The surface this binder covers is a helix and a neighbouring strand, with nearby loops, on a bacterial SAM-dependent methyltransferase. It offers hydrophobic side chains, exposed backbone and several charged groups.

The target sequence: MGKPKSKDKSKSKLKTSKKSQHTQAETADKYRCYQLSVQEPEHEAEFFDDVYQQEYDRKPVTLREDFCGTHAVCCEWVKLDDDKTALGVDLDPECVEWGIANNQSELTDEQRTRITLELDDVRTVSKQKYDILAAQNFSFWLFKTRKELLEYLKIAHKNLGKEGMMVMDMMGGGECYVPQEEERDIDGKFTYVWEQHSYNPITHDASFYIHFRFKDGSEIHRAFEYHWRFWSIPEVRELLEEAGFSKTEVFWEGEDEDGEGDDNWETTEEAYPDPSWICYITAYK

The starting design, a 90-residue helical minibinder: DFDEEILRLLMQLGRALRRDDPAARDIARRLVEAIRRAGGPFFVAHSEALRNAIDDSDDDDDDDFSSLRFFYQYFLFEFFLFLYERREER

The predicted pose of the binder on its target:
């Protein structure tokens, strides 16, 4: 003869759970998740500084970051030296405002004066010329045709001074064409998910999504989306030369004892055909 | 919430300044007018800075647009910080 459980206890427990247990996805900041997952802005700023000095035997001063997003790299750049300046260019006002509130807020007032932001298309020639022009996180893949990419690279070339360096990153390998998800744990706090959604071998058009999954089972589904064209390293190097750069280099990451990337980047003309890889390409005036 | 007109004018101002286009002064004036028409907390908080930016942009010794470039960066920083904080309150 079991007594039924009180509905008031169930309703109270349910109300308390809903009020006190917003999902982690509902309270998460997708831009914070992106920066923690995708970017290493201190390392990137140091890499630009070091590689430029290898080529030109002087410290670079002026950085232009195309597709700067939250401009975390610009912020790290101006921290490296008192005379370093950065221009960030991006068309997306939401990323720019987030970076002002969350990345620039961690700078001194003097450092902040050395960052300039422009809300515009990256296919714009600046009056000033730059030592370094960077386009990171595969951002230039939004250019779908050779003509469009060449136009951009010519504009990038015009924005560089006599001792100018362009820096881009790329991904590739046979697994990059396969529909799949790749997961990575981010400091035990959430899971970064890279979804390779579709690929058309005739056009090299590809669609990708970023999801963030939390310990409570909630998700920011398709937090970011990309509709790109795959470019190969030889295609990009040839277009850089057509745009007027005098030489290009490819940086490949070394491996540690476990076969993981060791964060040591060296130029090479030969690499093992890993199923999935990332590289830097540099181009010099 | 904020007028697409304000963002469009901000983009136009940035382009004009990069090109040393004398239209930058007219674009800056129209931007300030659009902010005034929208009103509200941002206009109230920044009305003196906005008026000073217009007054300085009419100065005939601003040949390289130095005052307008300062205005552009000031406005970009303050306006976008305002937009971000407003979204956080929702």
């Amino acid at each position: 003869m079991g007594k039924p459980k009180s509905k008031d206890k169930s309703k109270s427990k349910l109300k308390t759970s809903k009020k006190s247990q917003h999902t982690q996805a509902e309270t998460a900041d997708k831009y914070r998740c992106y920066q923690l997952s995708v970017q290493e802005p201190e390392h990137e700023a140091e890499f630009f500084d070091d590689v430029y000095q290898q080529e030109y035997d002087r410290k670079p001063v002026t950085l232009r970051e195309d597709f700067c997003g939250t401009h975390a790299v610009c912020c790290e750049w101006v921290k490296l030296d008192d005379d370093k300046t950065a221009l960030g260019v991006d068309l997306d006002p939401e990323c720019v405002e987030w970076g002002i509130a969350n990345n620039q807020s961690e700078l001194t007032d003097e450092q902040r004066t050395r960052i300039t932001l422009e809300l515009d298309d990256v296919r714009t020639v600046s009056k000033q010329k730059y030592d370094i022009l960077a386009a990171q996180n595969f951002s230039f893949w939004l250019f779908k045709t050779r003509k469009e990419l060449l136009e951009y690279l010519k504009i990038a070339h015009k924005n560089l001074g006599k001792e100018g360096m362009m820096v881009m990153d790329m991904m590739g390998g046979g697994e990059c064409y396969v529909p799949q998800e790749e997961e990575r744990d981010i400091d035990g706090k959430f899971t970064y998910v890279w979804e390779q959604h579709s690929y058309n071998p005739i056009t090299h058009d590809a669609s990708f999504y970023i999801h963030f999954r939390f310990k409570d089972g909630s998700e920011i589904h398709r937090a970011f989306e990309y509709h790109w064209r795959f470019w190969s390293i030889p295609e990009v190097r040839e277009l850089l030369e057509e745009a007027g750069f005098s030489k290009t280099e490819v940086f490949w990451e070394g491996e540690d004892e476990d076969g993981e990337g060791d964060d040591n980047w060296e130029t090479t003309e030969e690499a093992y055909p890993d199923p999935s890889w990332i590289c830097y390409i540099t181009a010099y005036k | 919430d904020f007028d697409e007109e304000i963002l469009r004018l901000l983009m136009q101002l940035g382009r004009a300044l990069r090109r040393d286009d004398p239209a930058a002064r007219d674009i800056a004036r129209r931007l300030v007018e659009a902010i005034r028409r929208a009103g509200g907390p941002f206009f109230v908080a920044h009305s003196e800075a906005l008026r000073n930016a217009i007054d300085d942009s009419d100065d005939d010794d601003d040949d390289d647009f130095s005052s307008l470039r300062f205005f552009y960066q000031y406005f970009l920083f303050e306006f976008f910080l305002f937009l971000y904080e407003r979204r956080e309150e929702r």

All structures and outcomes here are computed predictions, untested by experiment. Each variant is made from, and compared with, the best design so far, called the reference. Substitutions are always in the binder, and any residue numbered above 90 is the target's.

## R87→K

Would R87→K be a predicted gain or a loss for binding? A gain. In the binder's fourth helix, arginine and lysine both form a salt bridge with target E97, while elsewhere binder R18 stops packing against target E118. These contacts do not explain the improvement, but K87 is carried forward.

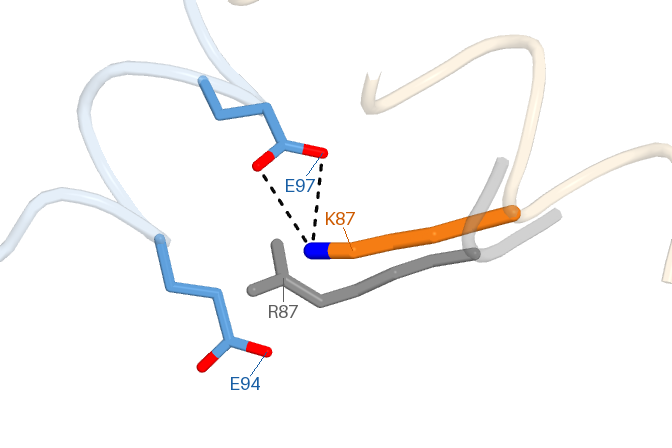
R87→K, with the old side chain in gray, the new in orange, and target E94 and E97 in blue. Dashes in these pictures mark polar contacts in a single prediction; the text goes by what most predictions agree on, which may be fewer bonds.

## L76→M

What is the verdict on L76→M: tighter, looser or the same predicted binding? Much looser. L76, in the fourth helix, rests against L117 of the target strand, and with methionine the binder cannot be placed reliably. A flexible chain may fit these surroundings less well than branched leucine. The reference stands.

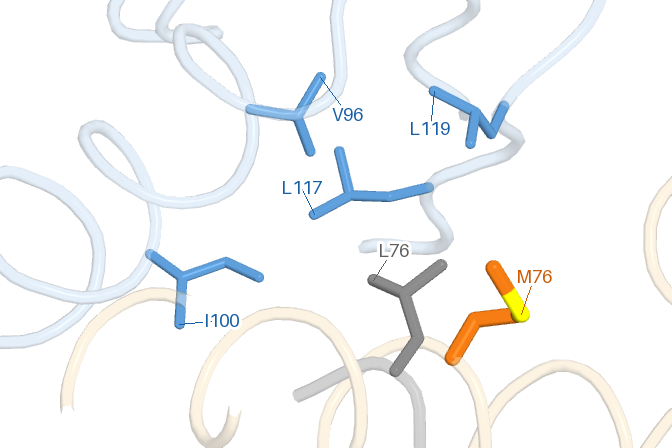
L76→M beside target V96, I100, L117 and L119.

## F77→Y

Gain, loss or no change in the prediction from F77→Y? Gain. Either ring, projecting from the fourth helix, lies against target I100, Q104 and R112. The added hydroxyl plausibly suits this partly polar site, although no new hydrogen bond appears. Y77 joins the reference.

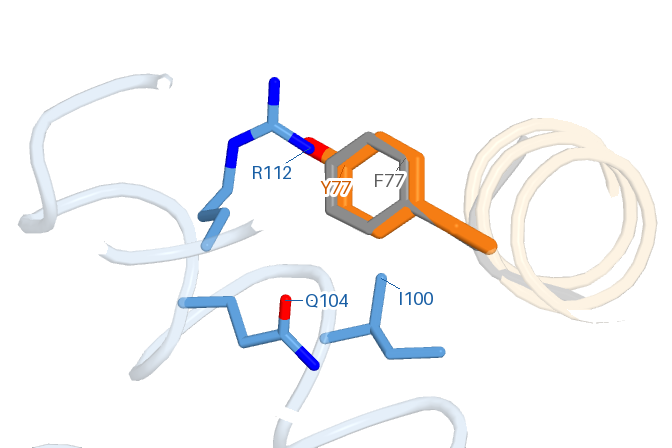
F77→Y among target I100, Q104 and R112.

## Y77→W

How does the Y77→W variant stack up against the reference on predicted binding? Far behind it. Tryptophan keeps contact with target I100 and R112 but loses Q104, suggesting that the larger double ring sits poorly where a single ring fits. Tyrosine stays.

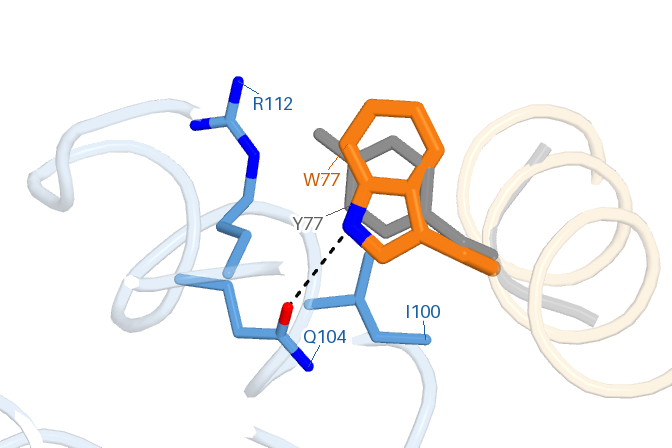
Y77→W with target I100, Q104 and R112.

## F80→Y

Should we expect F80→Y to be a gain or a loss for binding? A large loss. F80, in the fourth helix, nestles among target P93, V96, E97, I100 and L119, whereas the tyrosine variant has no dependable binding arrangement. The hydroxyl that helps at binder position 77 probably meets crowding here, or is buried without a partner in a mostly hydrophobic site. F80 is retained.

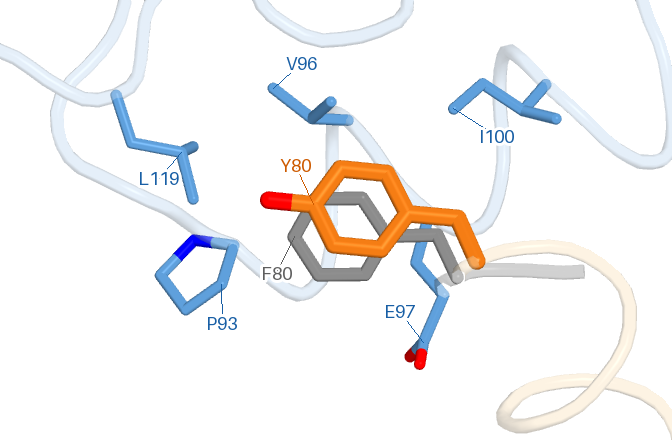
F80→Y amid target P93, V96, E97, I100 and L119.

## L7→I and M11→R

Is modelled binding tighter, looser or the same with L7→I and M11→R? Tighter. Both lie in the first helix, where isoleucine touches target P93 just as leucine does. Arginine preserves methionine's packing against target L119 and adds hydrogen bonds to the backbone of L91 and L119. Elsewhere, binder R69 replaces binder D20 in packing against target K127, despite their like charges.

The new hydrogen bonds are an appealing explanation, since arginine is a good donor to backbone carbonyls, but neither substitution is tested alone. Both are kept.

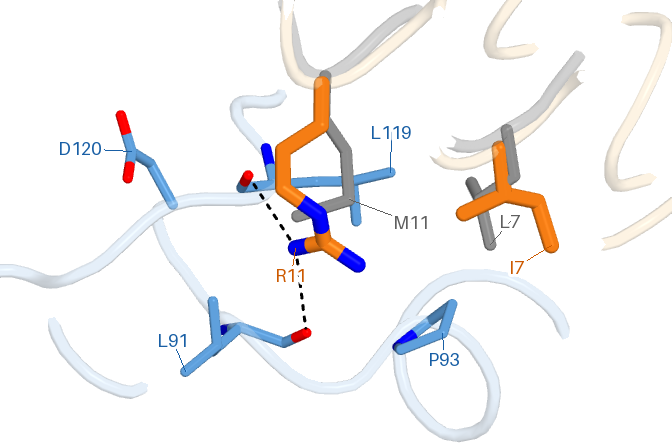
L7→I and M11→R near target L91, P93, L119 and D120.

## R19→L, A49→L, R51→E and L76→M

Do R19→L, A49→L, R51→E and L76→M together bring a computed gain, loss or no change? A gain. In the first helix, L19 grazes target T124, V125 and K127, where arginine has no lasting contact. Binder positions 49 and 51, in the third helix, make no consistent contact before or after. M76 lies against target L117 and L119, as leucine does in the reference.

Other contacts shift too: binder R18 regains its packing with target E118, binder Q73 bonds to the backbone of target T113, and the close approach of positive charges between binder R69 and target K127 disappears. All four substitutions go forward, with none singled out. L76→M, so damaging alone in an earlier design, is tolerated here, so its effect apparently depends on the rest of the binder.

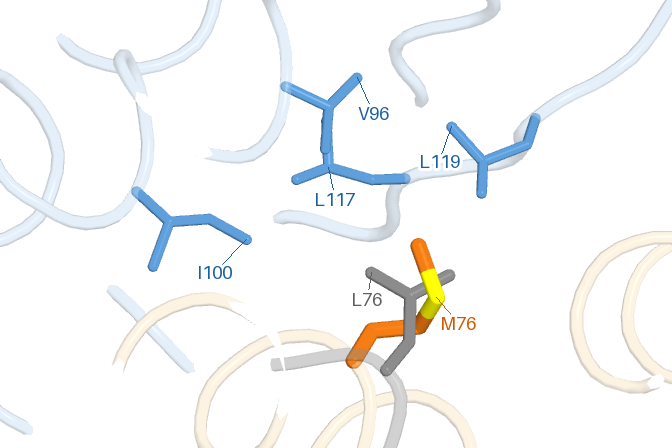
L76→M with target V96, I100, L117 and L119.

## R15→M, L19→I, Y72→R and M76→S

Where does a variant with R15→M, L19→I, Y72→R and M76→S stand against the reference in predicted binding? Far behind it. In the reference, binder R15 pairs with target D120, L19 brushes a target loop, Y72 bonds to the backbone of target L117, and M76 covers target L117 and L119. The variant cannot be positioned with confidence. Losing a salt bridge and shrinking a hydrophobic side chain could both hurt, but the causes cannot be separated. None is kept.

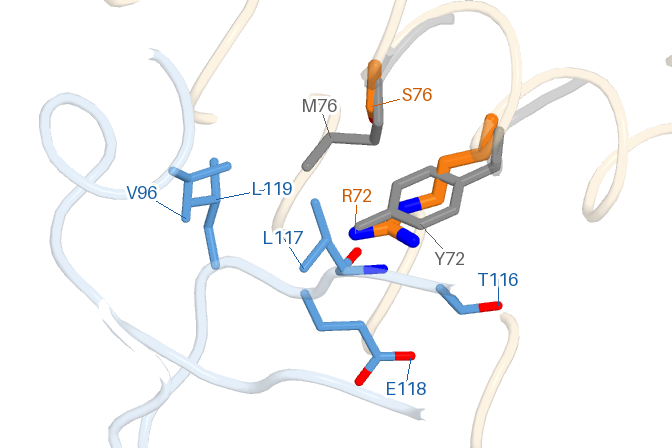
Y72→R and M76→S laid onto the earlier design's pose, near target V96, T116, L117, E118 and L119.

## R11→H

Would R11→H be a gain or a loss for modelled binding? A loss. Histidine keeps the packing and backbone bond with target L119 and touches D120, but gives up the bond to target L91. A salt bridge gained between binder D20 and target K127 does not make up for the change. Arginine's reach across two backbone sites seems to matter, and R11 remains.

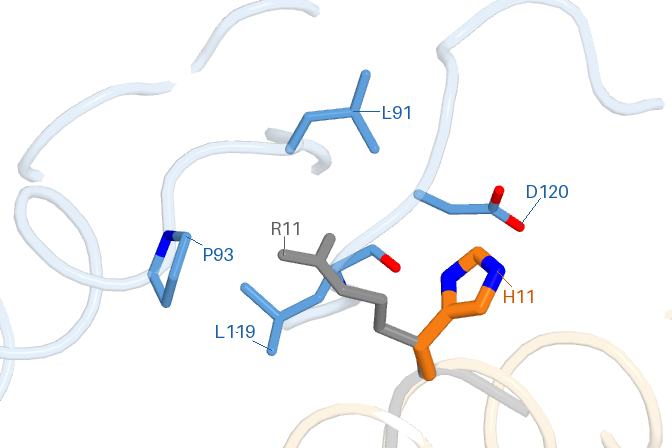
R11→H beside target L91, P93, L119 and D120.

## R18→K and L83→A

Your verdict on R18→K with L83→A: is binding expected to be tighter, looser or the same? Far looser. R18, in the first helix, forms salt bridges with target E118 and D120 and lies against T124 and S126, while L83, in the fourth, only skims target E97. The variant finds no convincing placement. Lysine may be unable to span two acids as arginine's broad tip does, though the alanine could also contribute. The reference is unchanged.

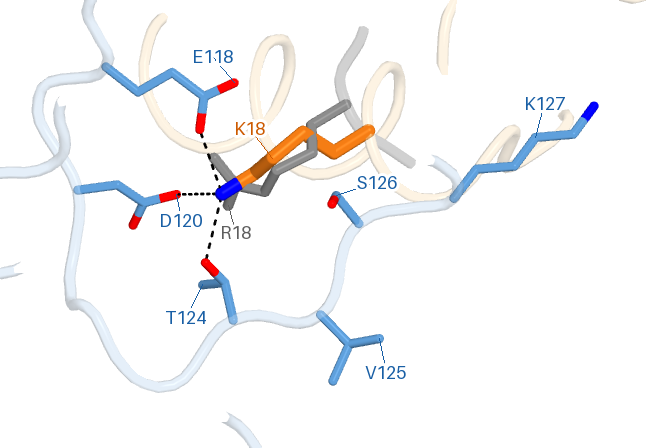
R18→K near target E118, D120, T124 and S126.

## Q73→N

Gain, loss or no change in predicted binding from Q73→N? No real change. Q73, in the fourth helix, touches target T113 and bonds to the backbone of T113 and I115. The shorter asparagine instead touches and bonds to target T116, and binder D20 pairs with target K127. One set of polar contacts seems to replace another, and Q73 stays.

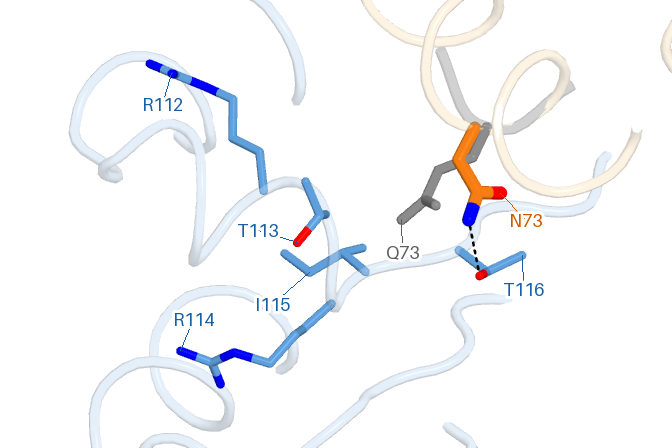
Q73→N alongside target T113, I115 and T116.

## I27→V

How does I27→V compare with the reference on computed binding? Roughly level. Neither residue at this second-helix position makes sustained contact with the target, so trimming a methyl group probably leaves the interface alone. I27 is retained.

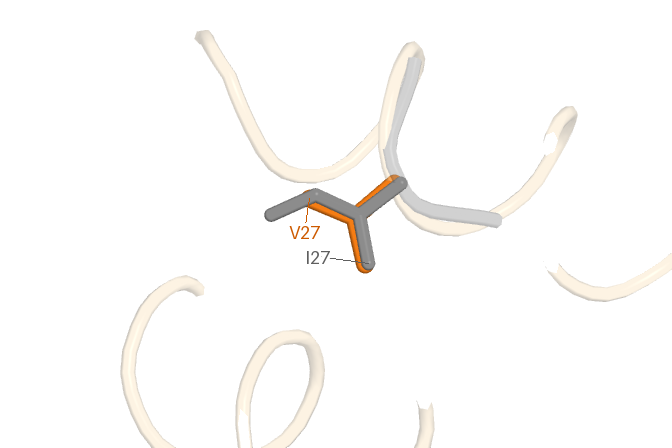
I27→V, with no target residue near enough to draw.

## I7→V, Y77→F, F80→L and L81→S

Would I7→V, Y77→F, F80→L and L81→S add up to a predicted gain or a loss? A heavy loss. Each trims a side chain that meets the target helix: binder I7 at target P93, Y77 at I100 and Q104, F80 at the patch around V96, and L81 at A101. No reliable complex emerges. The combined loss of packing is a likely cause, and Y77→F also reverses an earlier gain, but individual shares are unknown. All four are dropped.

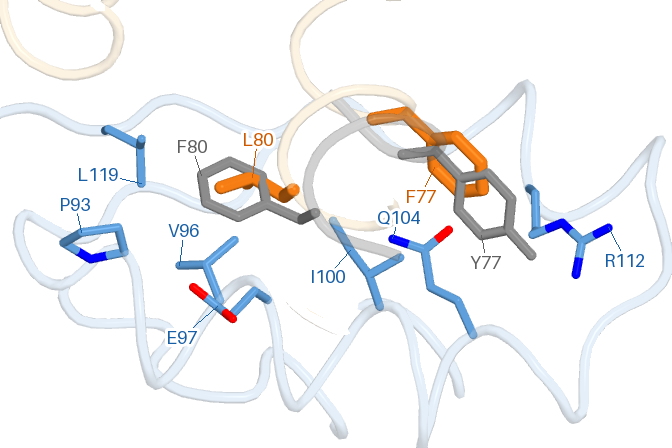
F80→L and Y77→F among target P93, V96, I100, Q104, R112 and L119.

## R8→E

Tighter, looser or the same in the prediction for R8→E? About the same. This first-helix position has no persistent target contact with either charge, which may be why the reversal is tolerated. Binder D20 gains a salt bridge to target K127 without evident benefit. R8 stays.

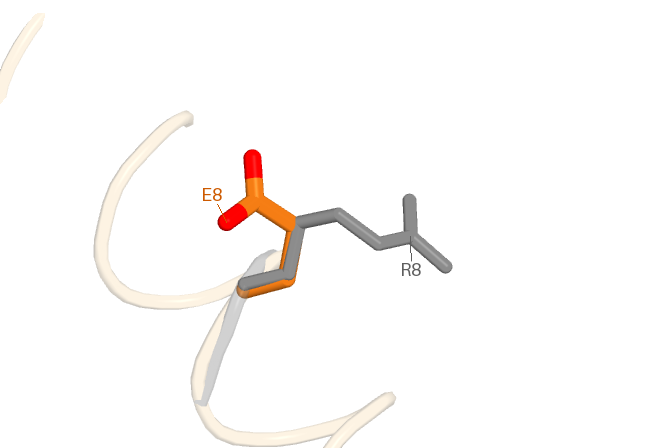
R8→E, with no target residue within drawing range.

## D63→P

Is a gain, a loss or no change expected from D63→P? Essentially no change. Neither residue steadily engages the target, and this binder loop apparently accepts proline's rigidity. The bridge from binder D20 to target K127 appears again, but the reference keeps D63.

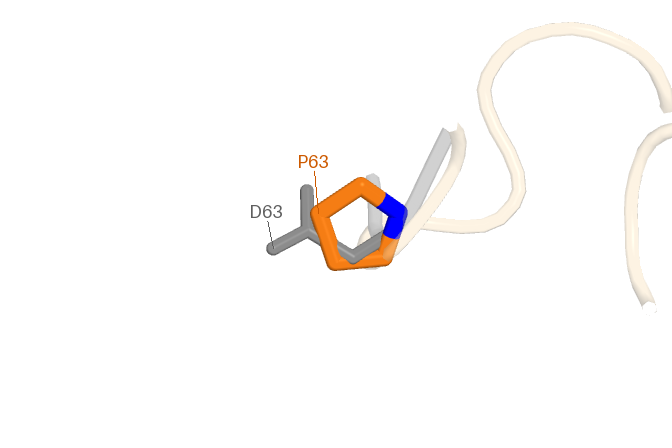
D63→P, with no target residue close enough to show.

## R15→M, L19→V, D20→A and Q73→I

How does the combination of R15→M, L19→V, D20→A and Q73→I fare against the reference on modelled binding? Far behind it. In the reference, binder L19 and D20 touch the target loop around K127, R15 pairs with target D120, and Q73 bonds to target backbone. The variant has no trustworthy placement. Its nonpolar side chains can supply neither that salt bridge nor those hydrogen bonds, which may explain the result. R15→M features in two large losses but is never isolated. Nothing is carried forward.

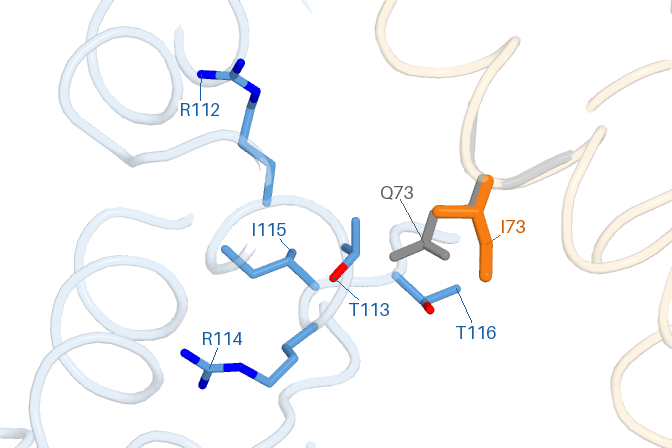
Q73→I laid onto the earlier design's pose, beside target T113, I115 and T116.

## Y84→H

Would Y84→H be a gain or a loss for predicted binding? Neither one. Both rings, late in the fourth helix, rest on target E97 and A101, and histidine trades a hydrogen bond to target N102 for one to E97. Elsewhere, binder R18 gains a backbone bond with target K127, while binder Q73 loses its bond to target T113. The exchanges appear to balance, and Y84 stays.

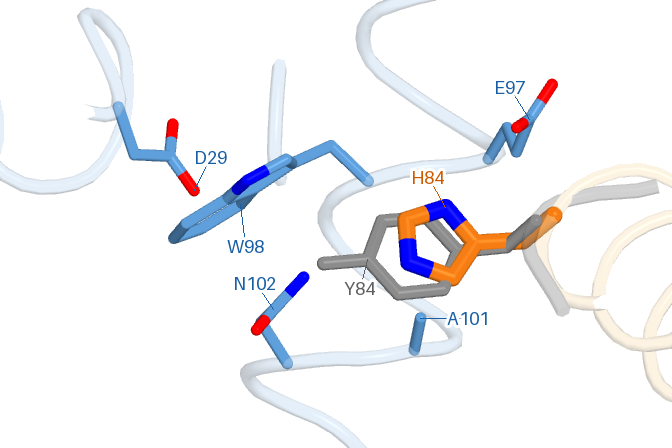
Y84→H near target E97, W98, A101 and N102.

## What this target wants

The best design carries L7→I, M11→R, R19→L, A49→L, R51→E, L76→M, F77→Y and R87→K. It is predicted to bind far better than the start, with a confidently modelled interface.

Its sequence: DFDEEIIRLLRQLGRALRLDDPAARDIARRLVEAIRRAGGPFFVAHSELLENAIDDSDDDDDDDFSSLRFFYQYFMYEFFLFLYERKEER

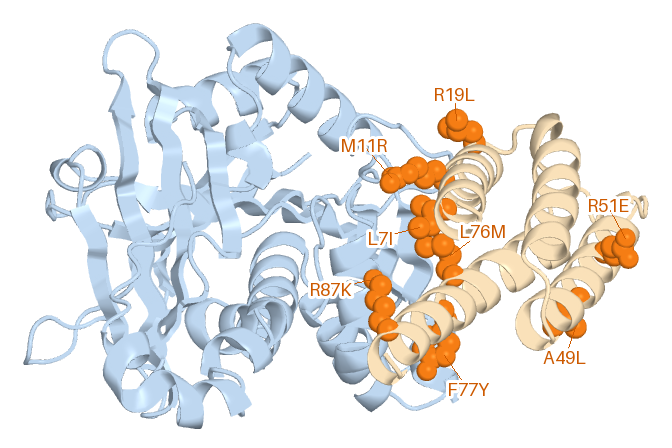
The final complex, with the target in pale blue, the binder in pale orange and side chains that differ from the start as orange spheres.

Against the target helix, the predictions favor closely fitted rings: phenylalanine at binder position 80, in the hydrophobic patch, and tyrosine at 77, at its more polar edge. Binder I7 and L81 extend the packing, position 84 accepts tyrosine or histidine, and lysine is preferred to arginine at 87, opposite target E97.

Along the strand and loops, they favor hydrogen bonds to target backbone from binder R11, Y72 and Q73, although asparagine serves about as well at 73 through other contacts. Binder position 76 supplies hydrophobic packing, with methionine acceptable in one setting and not another. Binder R15 and R18 meet the acidic patch of target E118 and D120.

The predictions argue against tyrosine at binder position 80, tryptophan at 77 and histidine at 11. With less certainty about any single residue, they also disfavor shrinking several packing side chains at once or replacing the arginines that face the acidic patch.